Reshaping a nanobody against ribosomal protein uL22

The target, bacterial large ribosomal subunit protein uL22: MEVRAKLRFVRMGPRKARLVADLIRGKGSEEAVNILRFTQKAAAKIISKLLKSAIANATQKKSIDIDRLYVKQITVDQGPMMKRFMPRALGRATTIRKKTSHIQIVLDEK

The starting nanobody: QVQLQESGGGLVQTGGSLRLSCKASGRTSLIYATAWSRQAPGKQREFVASISWIDDDTYYSGSVKGRFTVSRDNAKETVYLQMNDLKPEDSAVYYCAAETIIVDPTPDDDPLYWGRGTQVTVSS

Here is the predicted structure of the unmutated complex.
């Protein structure tokens, strides 16, 4: 039985998020939590919250044993680009584009 | 699954201050970000400020940066908008919105929940 969780509009570029997502793809749920706990990247905090939400849904609502769960899939899609304006010391206004991501995790029983 | 209630709006003089509150209830463990938006009559709703529930990172629109501060009290599940040096152009209905994790999503799920809004009026 699959359990899914999704985050949208994460203020992080998809490349940075994918680097962390790749660390947990295919791992057991408990191993994945530990990998993220010791990963010193901003994406790890975001992906950890997503993973824990999926685990909680699986264990509490579907009564699946955590030992049976693994990360079947984790995908990072590009979201819309956020614009940011910063005045410069020389009186110029600068547009800064910030990428966003959509992240989905799929847990399954092994 | 999440309800939001804004409070703290009112009438204030130019140069004055107000603090808005956004109280979250329901499945608040799914919230990962809260944003403030505002809408003046006849205008499009515009972004004001946001805060992450994960690391308290903040972001401000250029029109309010340096004057407004967004903060969060995790124990009360409440996000605040401190508005200083208010100007007549800040007059609007202020809305909070929560972005949530969606568990077992369907195509029709919308992760964005809105409050009812609170009126801020800045007089000359």
């Amino acid at each position: 039985m699959e359990v899914r969780a999704k985050l949208r509009f994460v203020r992080m570029g998809p490349r940075k998020a994918r680097l962390v997502a790749d660390l947990i793809r295919g791992k057991g749920s408990e191993e994945a939590v530990n990998i993220l706990r010791f990963t010193q990247k901003a994406a790890a905090k975001i992906i950890s919250k997503l993973l824990k939400s999926a685990i909680a849904n699986a264990t509490q609502k579907k009564s699946i044993d955590i030992d049976r769960l693994y990360v079947k899939q984790i995908t990072v899609d590009q979201g819309p680009m956020m614009k940011r304006f910063m005045p410069r010391a020389l009186g110029r206004a600068t547009t800064i584009r910030k990428k966003t991501s959509h992240i989905q995790i799929v847990l399954d029983e092994k | 699954q999440v309800q939001l209630q804004e409070s703290g709006g009112g009438l204030v003089q130019t140069g004055g201050s107000l603090r808005l509150s956004c109280k979250a209830s329901g499945r608040t463990s799914l919230i990962y970000a809260t944003a403030w938006s505002r809408q003046a009559p006849g205008k499009q709703r515009e972004f004001v400020a946001s805060i992450s529930w994960i690391d308290d990172d903040t972001y401000y629109s250029g029109s309010v940066k340096g004057r407004f501060t967004v903060s969060r009290d995790n124990a009360k599940e409440t996000v605040y908008l401190q508005m200083n040096d208010l100007k007549p152009e800040d007059s609007a209905v202020y809305y909070c919105a929560a972005e949530t994790i969606i568990v077992d999503p369907t195509p029709d799920d919308d992760p964005l929940y809105w409050g009812r809004g609170t009126q801020v009026t800045v007089s000359s």

The site spanned a helical face of the target (K45 to K62), a strand (V3 to F9) and a loop (R84 to P87), mixing many basic side chains with hydrophobic ones. The nanobody's CDR3 lay along the strand and helix, with CDR1 and CDR2 alongside. Residues are numbered sequentially along each chain, not by an antibody scheme.

None of these binders was made or tested, so every structure and binding effect here is a prediction. Each step was compared with the reference, the best design up to that point.

The first step, I54→R in CDR2, gave a large predicted loss. The isoleucine had rested against the target's K45, I46 and K49, whereas the arginine variant could not be placed reliably. A positive charge between lysines was probably a poor substitute for a compact hydrocarbon.

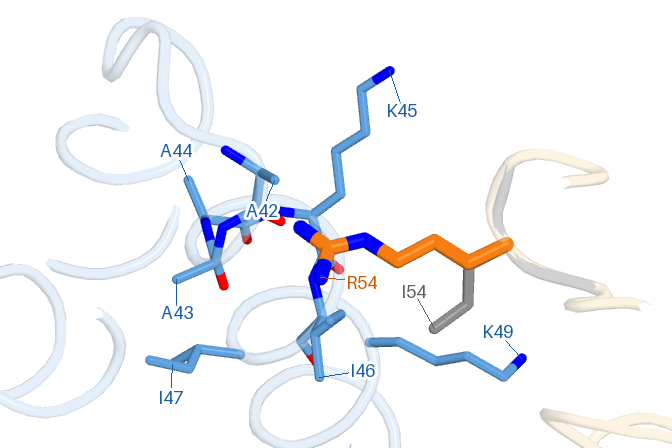
I54→R overlaid on the earlier design's pose near target K45, I46 and K49, with the old side chain gray, the new one orange and target residues blue. These views use one predicted model apiece and draw its polar contacts as dashes; a bond that most other predictions lack is treated as absent in the text.

T100→S in CDR3 was predicted to be tolerated, leaving the reference unchanged. Neither side chain touched the target consistently. Framework residue F47 picked up a contact with the target's P87, without a clear benefit.

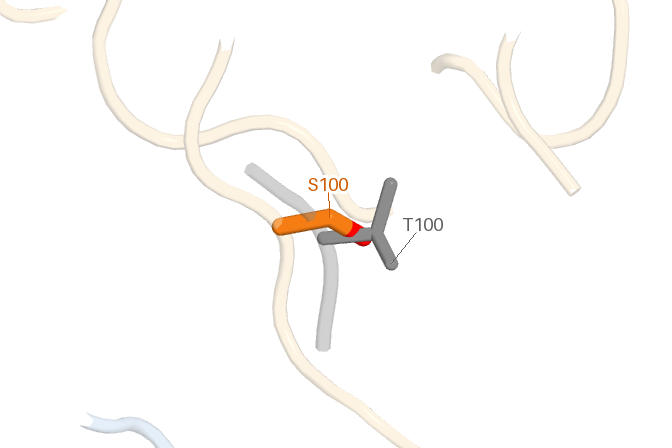
T100→S, with no target residue close enough to be drawn.

V103→N, also in CDR3, performed about as well as the reference in silico and was not adopted. Like valine, asparagine lay against the target's N57, and it added a hydrogen bond to S53. That bond may only have repaid the cost of taking a polar group out of water.

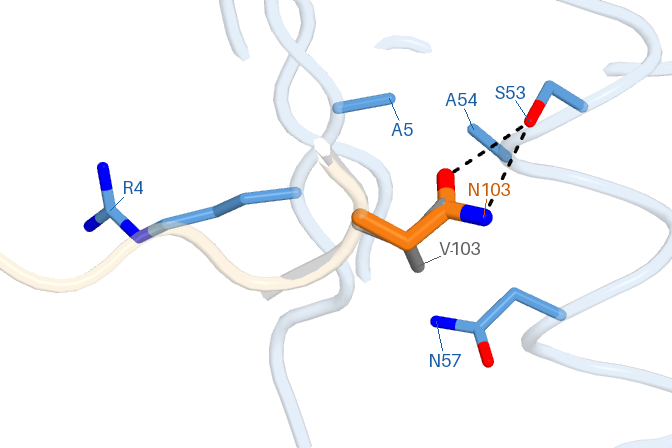
V103→N beside target S53 and N57.

I101→T was predicted to diminish binding sharply. This CDR3 isoleucine had nestled among the target's L7, K49, L50 and S53, where strand meets helix. With threonine no dependable pose emerged, suggesting that a smaller, more polar side chain could not fill this hydrophobic spot.

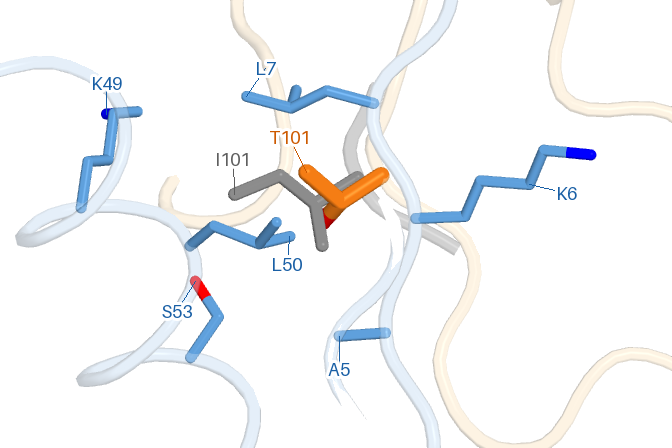
I101→T among target L7, K49, L50 and S53.

The CDR1 replacement L30→M underperformed in silico. Leucine had only grazed the target's S53, and the methionine variant's placement was uncertain. So slight a contact does not explain the loss.

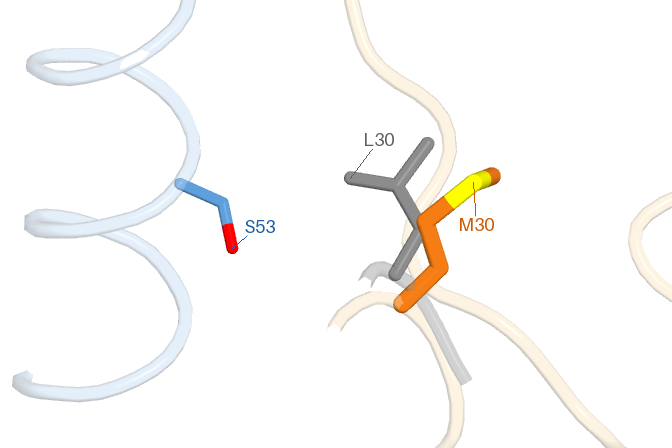
L30→M near target S53.

P111→D in CDR3 produced a predicted gain and became the reference. Proline had simply leaned on the target's R8, while aspartate formed salt bridges with R8 and R84, a natural match for these arginines. Binder residues I102, V103 and D104 also gained contacts with the target's K6, S53 and V3, respectively.

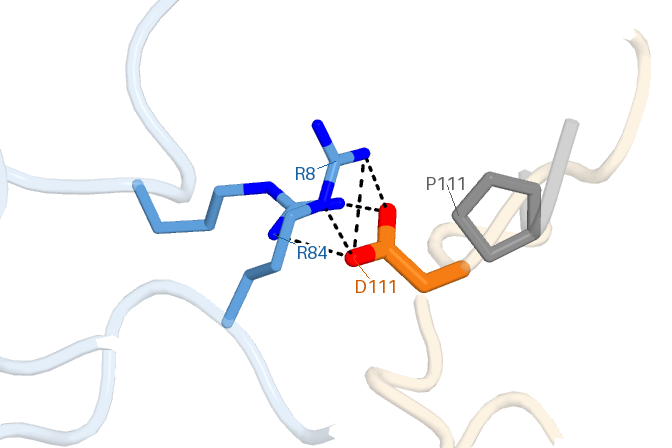
P111→D with target R8 and R84.

With P105→H, the design was expected to be a weaker binder. In the reference, this CDR3 proline sat against the target's K6. Histidine hardly reached that lysine, and neighboring D104 lost its contact with the target's V3. Proline's rigid ring may have helped hold this stretch in shape.

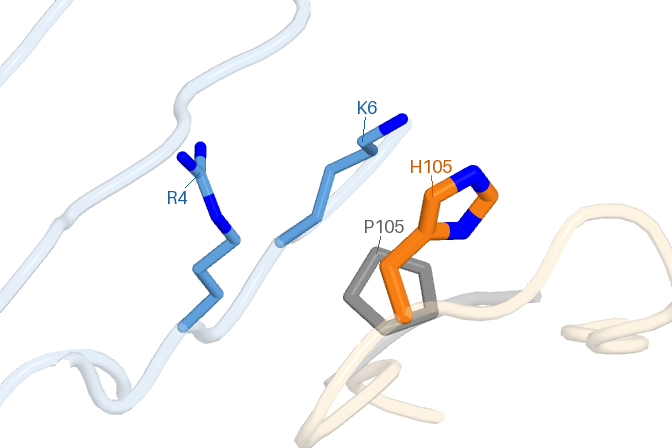
P105→H near target R4 and K6.

S52→F in CDR2 outperformed the reference in silico and was carried forward. Neither serine nor phenylalanine made a lasting target contact, but the pose shifted. The binder's Y32 moved onto the target's I46, giving up K49 and a hydrogen bond to the R8 backbone. The binder's D111 gained a salt bridge to target R88, while its A97 left target F85. The benefit may have come from this repositioning, though the contacts do not settle it.

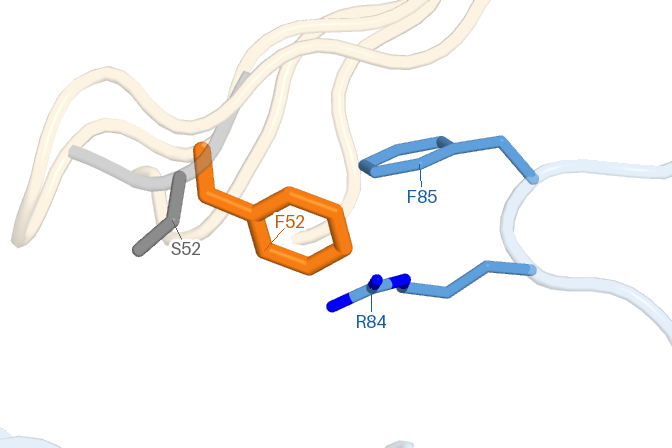
S52→F near target R84 and F85.

R27→W in CDR1 was predicted to boost binding, and this design became the reference. Arginine had held its positive charge close to the target's K61. Tryptophan removed that likely repulsion and laid a broad ring against the target's A56, N57 and K61. Elsewhere, the binder's A97 and L112 gained contacts with target F85, D111 traded target R88 for R84, and D104 slipped off target V3.

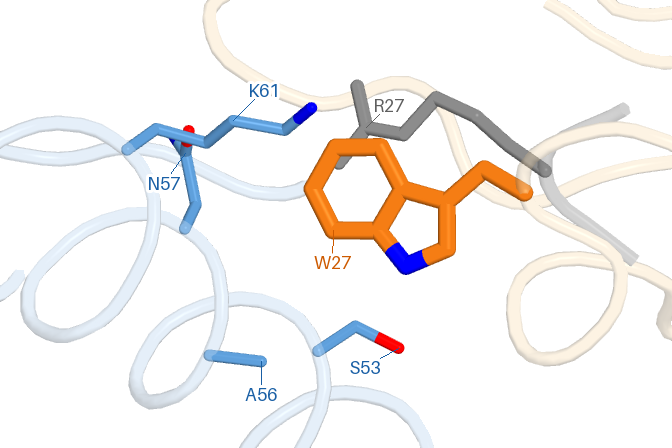
R27→W beside target A56, N57 and K61.

E99→R in CDR3 was predicted to be severely damaging. Glutamate had lain against the target's F85, whereas arginine met F9 and brought a like charge close to R8. The binder's Y32 recovered its earlier contacts, but W27 lost the target's N57 and K61, and I31 lost a backbone hydrogen bond to target K49. Charge repulsion plausibly unsettled the wider interface.

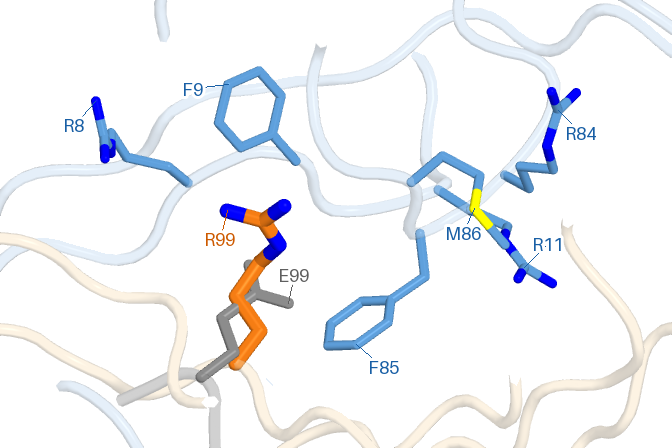
E99→R near target R8, F9 and F85.

A33→Y in CDR1 brought a predicted loss. Alanine had fitted against the target's F85, but tyrosine only brushed it, and the binder's A35, A97 and E99 all lost hold of that ring. The larger side chain probably crowded the space F85 had occupied.

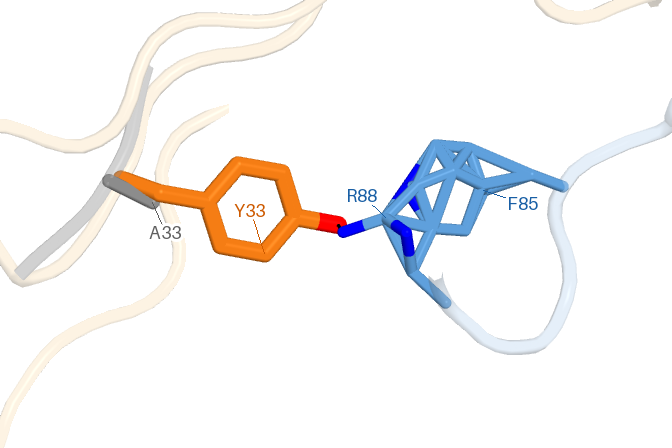
A33→Y near target F85 and R88.

D104→Y in CDR3 underperformed the reference in silico. Aspartate had paired backbones with the target's R4, made further hydrogen bonds to the R4 backbone and N57, and formed a salt bridge with K62. Tyrosine kept the backbone pairing, leaned on R4 and made a backbone hydrogen bond with N57. However, the salt bridge disappeared, as did the contact between binder P105 and target R4. Extra bulk apparently could not make up for the carboxylate.

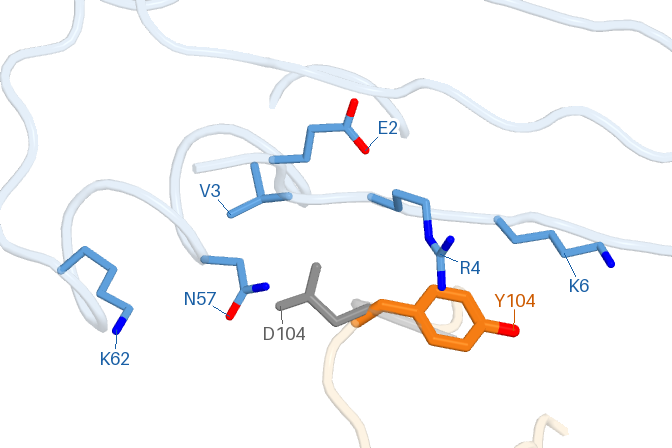
D104→Y among target R4, N57 and K62.

Y59→L in CDR2 was predicted to diminish binding. The tyrosine had covered the target's M86 and P87, while leucine made no consistent contact. Aromatic rings stack well on proline, and leucine probably lacked the reach and flat face to do so.

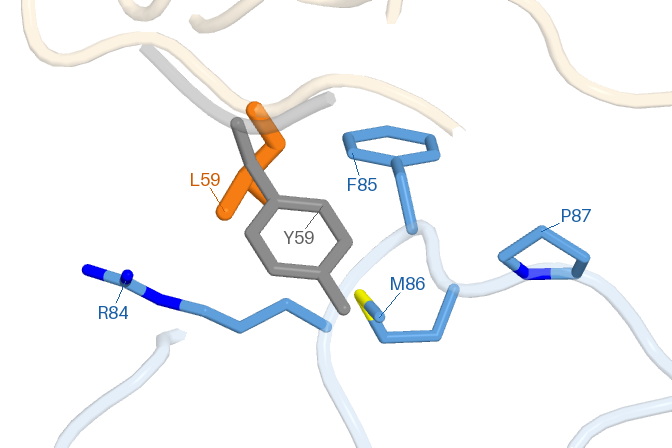
Y59→L near target M86 and P87.

T100→N came with a large predicted loss. In this reference, threonine just skimmed the target's L7, and the asparagine variant found no reliable pose. The contacts offer little explanation. Since serine had been tolerated in an earlier design, a small hydroxyl side chain may suit the shape of CDR3 here.

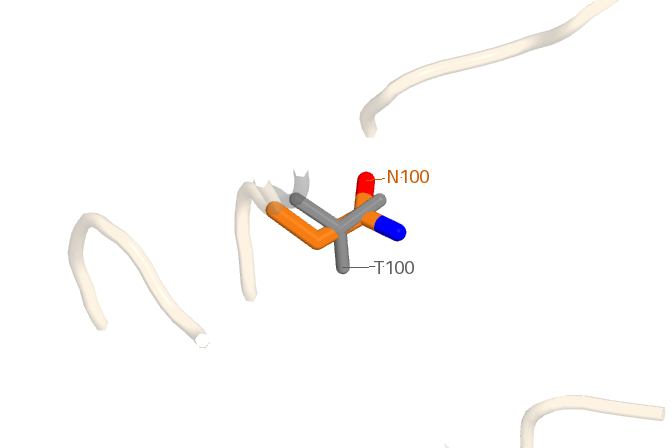
T100→N, with no target residue near enough to appear.

D104→M was expected to make a much weaker binder. Methionine could reproduce neither aspartate's side-chain hydrogen bonds nor its salt bridge to the target's K62, and the variant had no trustworthy pose. Together with tyrosine, it suggested that this position depends on a short, acidic side chain.

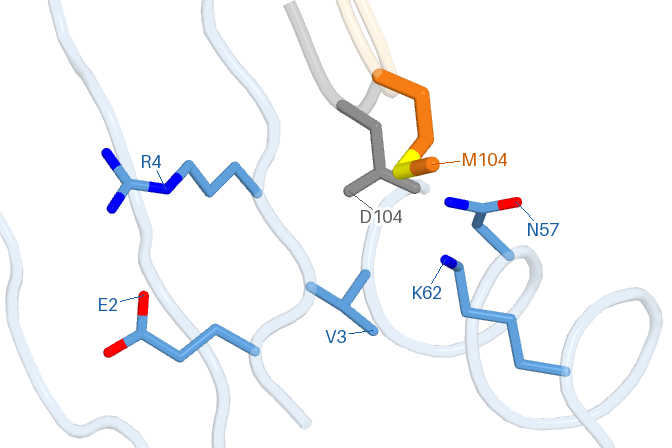
D104→M near target R4, N57 and K62.

I102→F in CDR3 gave a predicted loss. Phenylalanine preserved isoleucine's backbone hydrogen bond with the target's K6 and added packing against that lysine, but binder I54 lost touch with target K49. A new local contact did not ensure a better overall fit.

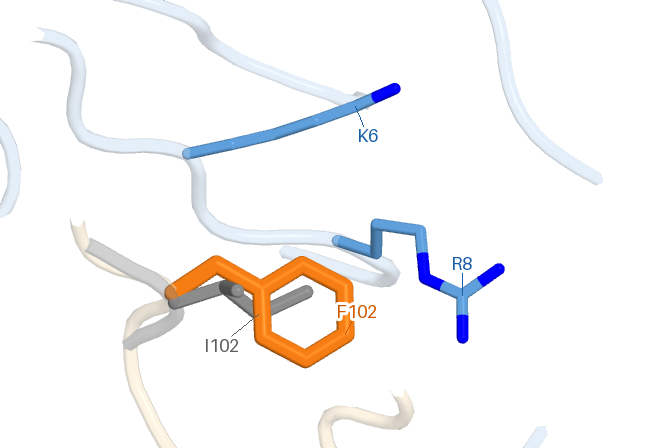
I102→F beside target K6 and R8.

I102→R underperformed by a wide margin in silico. The backbone bond to the target's K6 again survived, yet the binder's A35, F47 and A97 all lost contact with target F85. Both replacements gave up isoleucine's β-branched shape, which favors an extended strand, and arginine's charge near the target's K6 and R8 may have compounded the problem.

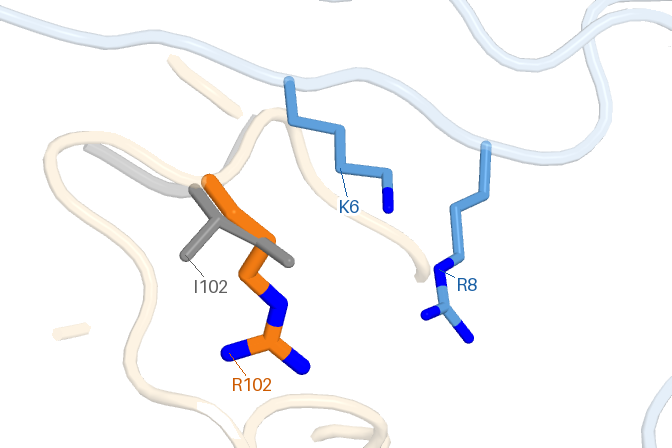
I102→R beside target K6 and R8.

The best design overall carried R27→W + S52→F + P111→D. It was predicted to bind far better than the start, with a confidently modelled interface in which F52 now rested against the target's R11.

Its sequence: QVQLQESGGGLVQTGGSLRLSCKASGWTSLIYATAWSRQAPGKQREFVASIFWIDDDTYYSGSVKGRFTVSRDNAKETVYLQMNDLKPEDSAVYYCAAETIIVDPTPDDDDLYWGRGTQVTVSS

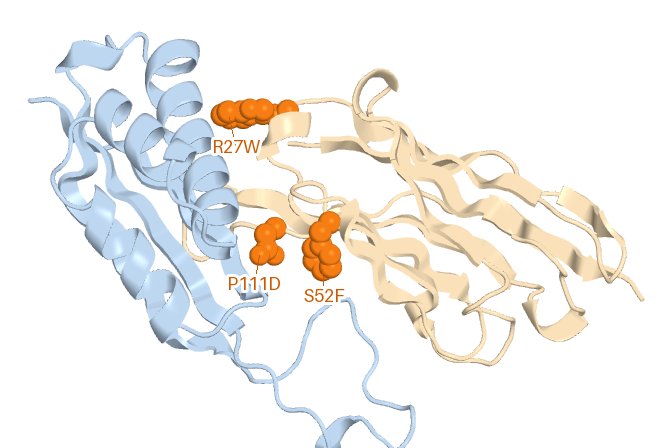
The whole final complex, with the target pale blue, the binder pale orange and side chains that differ from the start as orange spheres.

For this target, the predictions favor a CDR3 that pairs its backbone with the target's R4 and K6, with isoleucine at binder position 102 and proline at 105. They favor a hydrophobic anchor at 101, between the target's L7 and L50, and acidic residues at 104 and 111, facing the target's K62 and its R8 and R84. Aromatics suited binder position 27 against the helix, 59 against the M86 and P87 loop, and, less directly, 52. Around the target's F85, the favored arrangement was a pocket of binder A33, A35, F47, A97, E99 and L112, with position 33 kept small.

Position 103 accepted valine or asparagine, and 100 threonine or serine, while leucine was preferred to methionine at 30. Above all, the predictions argue against placing positive charge beside this basic surface: arginine fared poorly at 54, 99 and 102, and replacing it at 27 was predicted to be advantageous.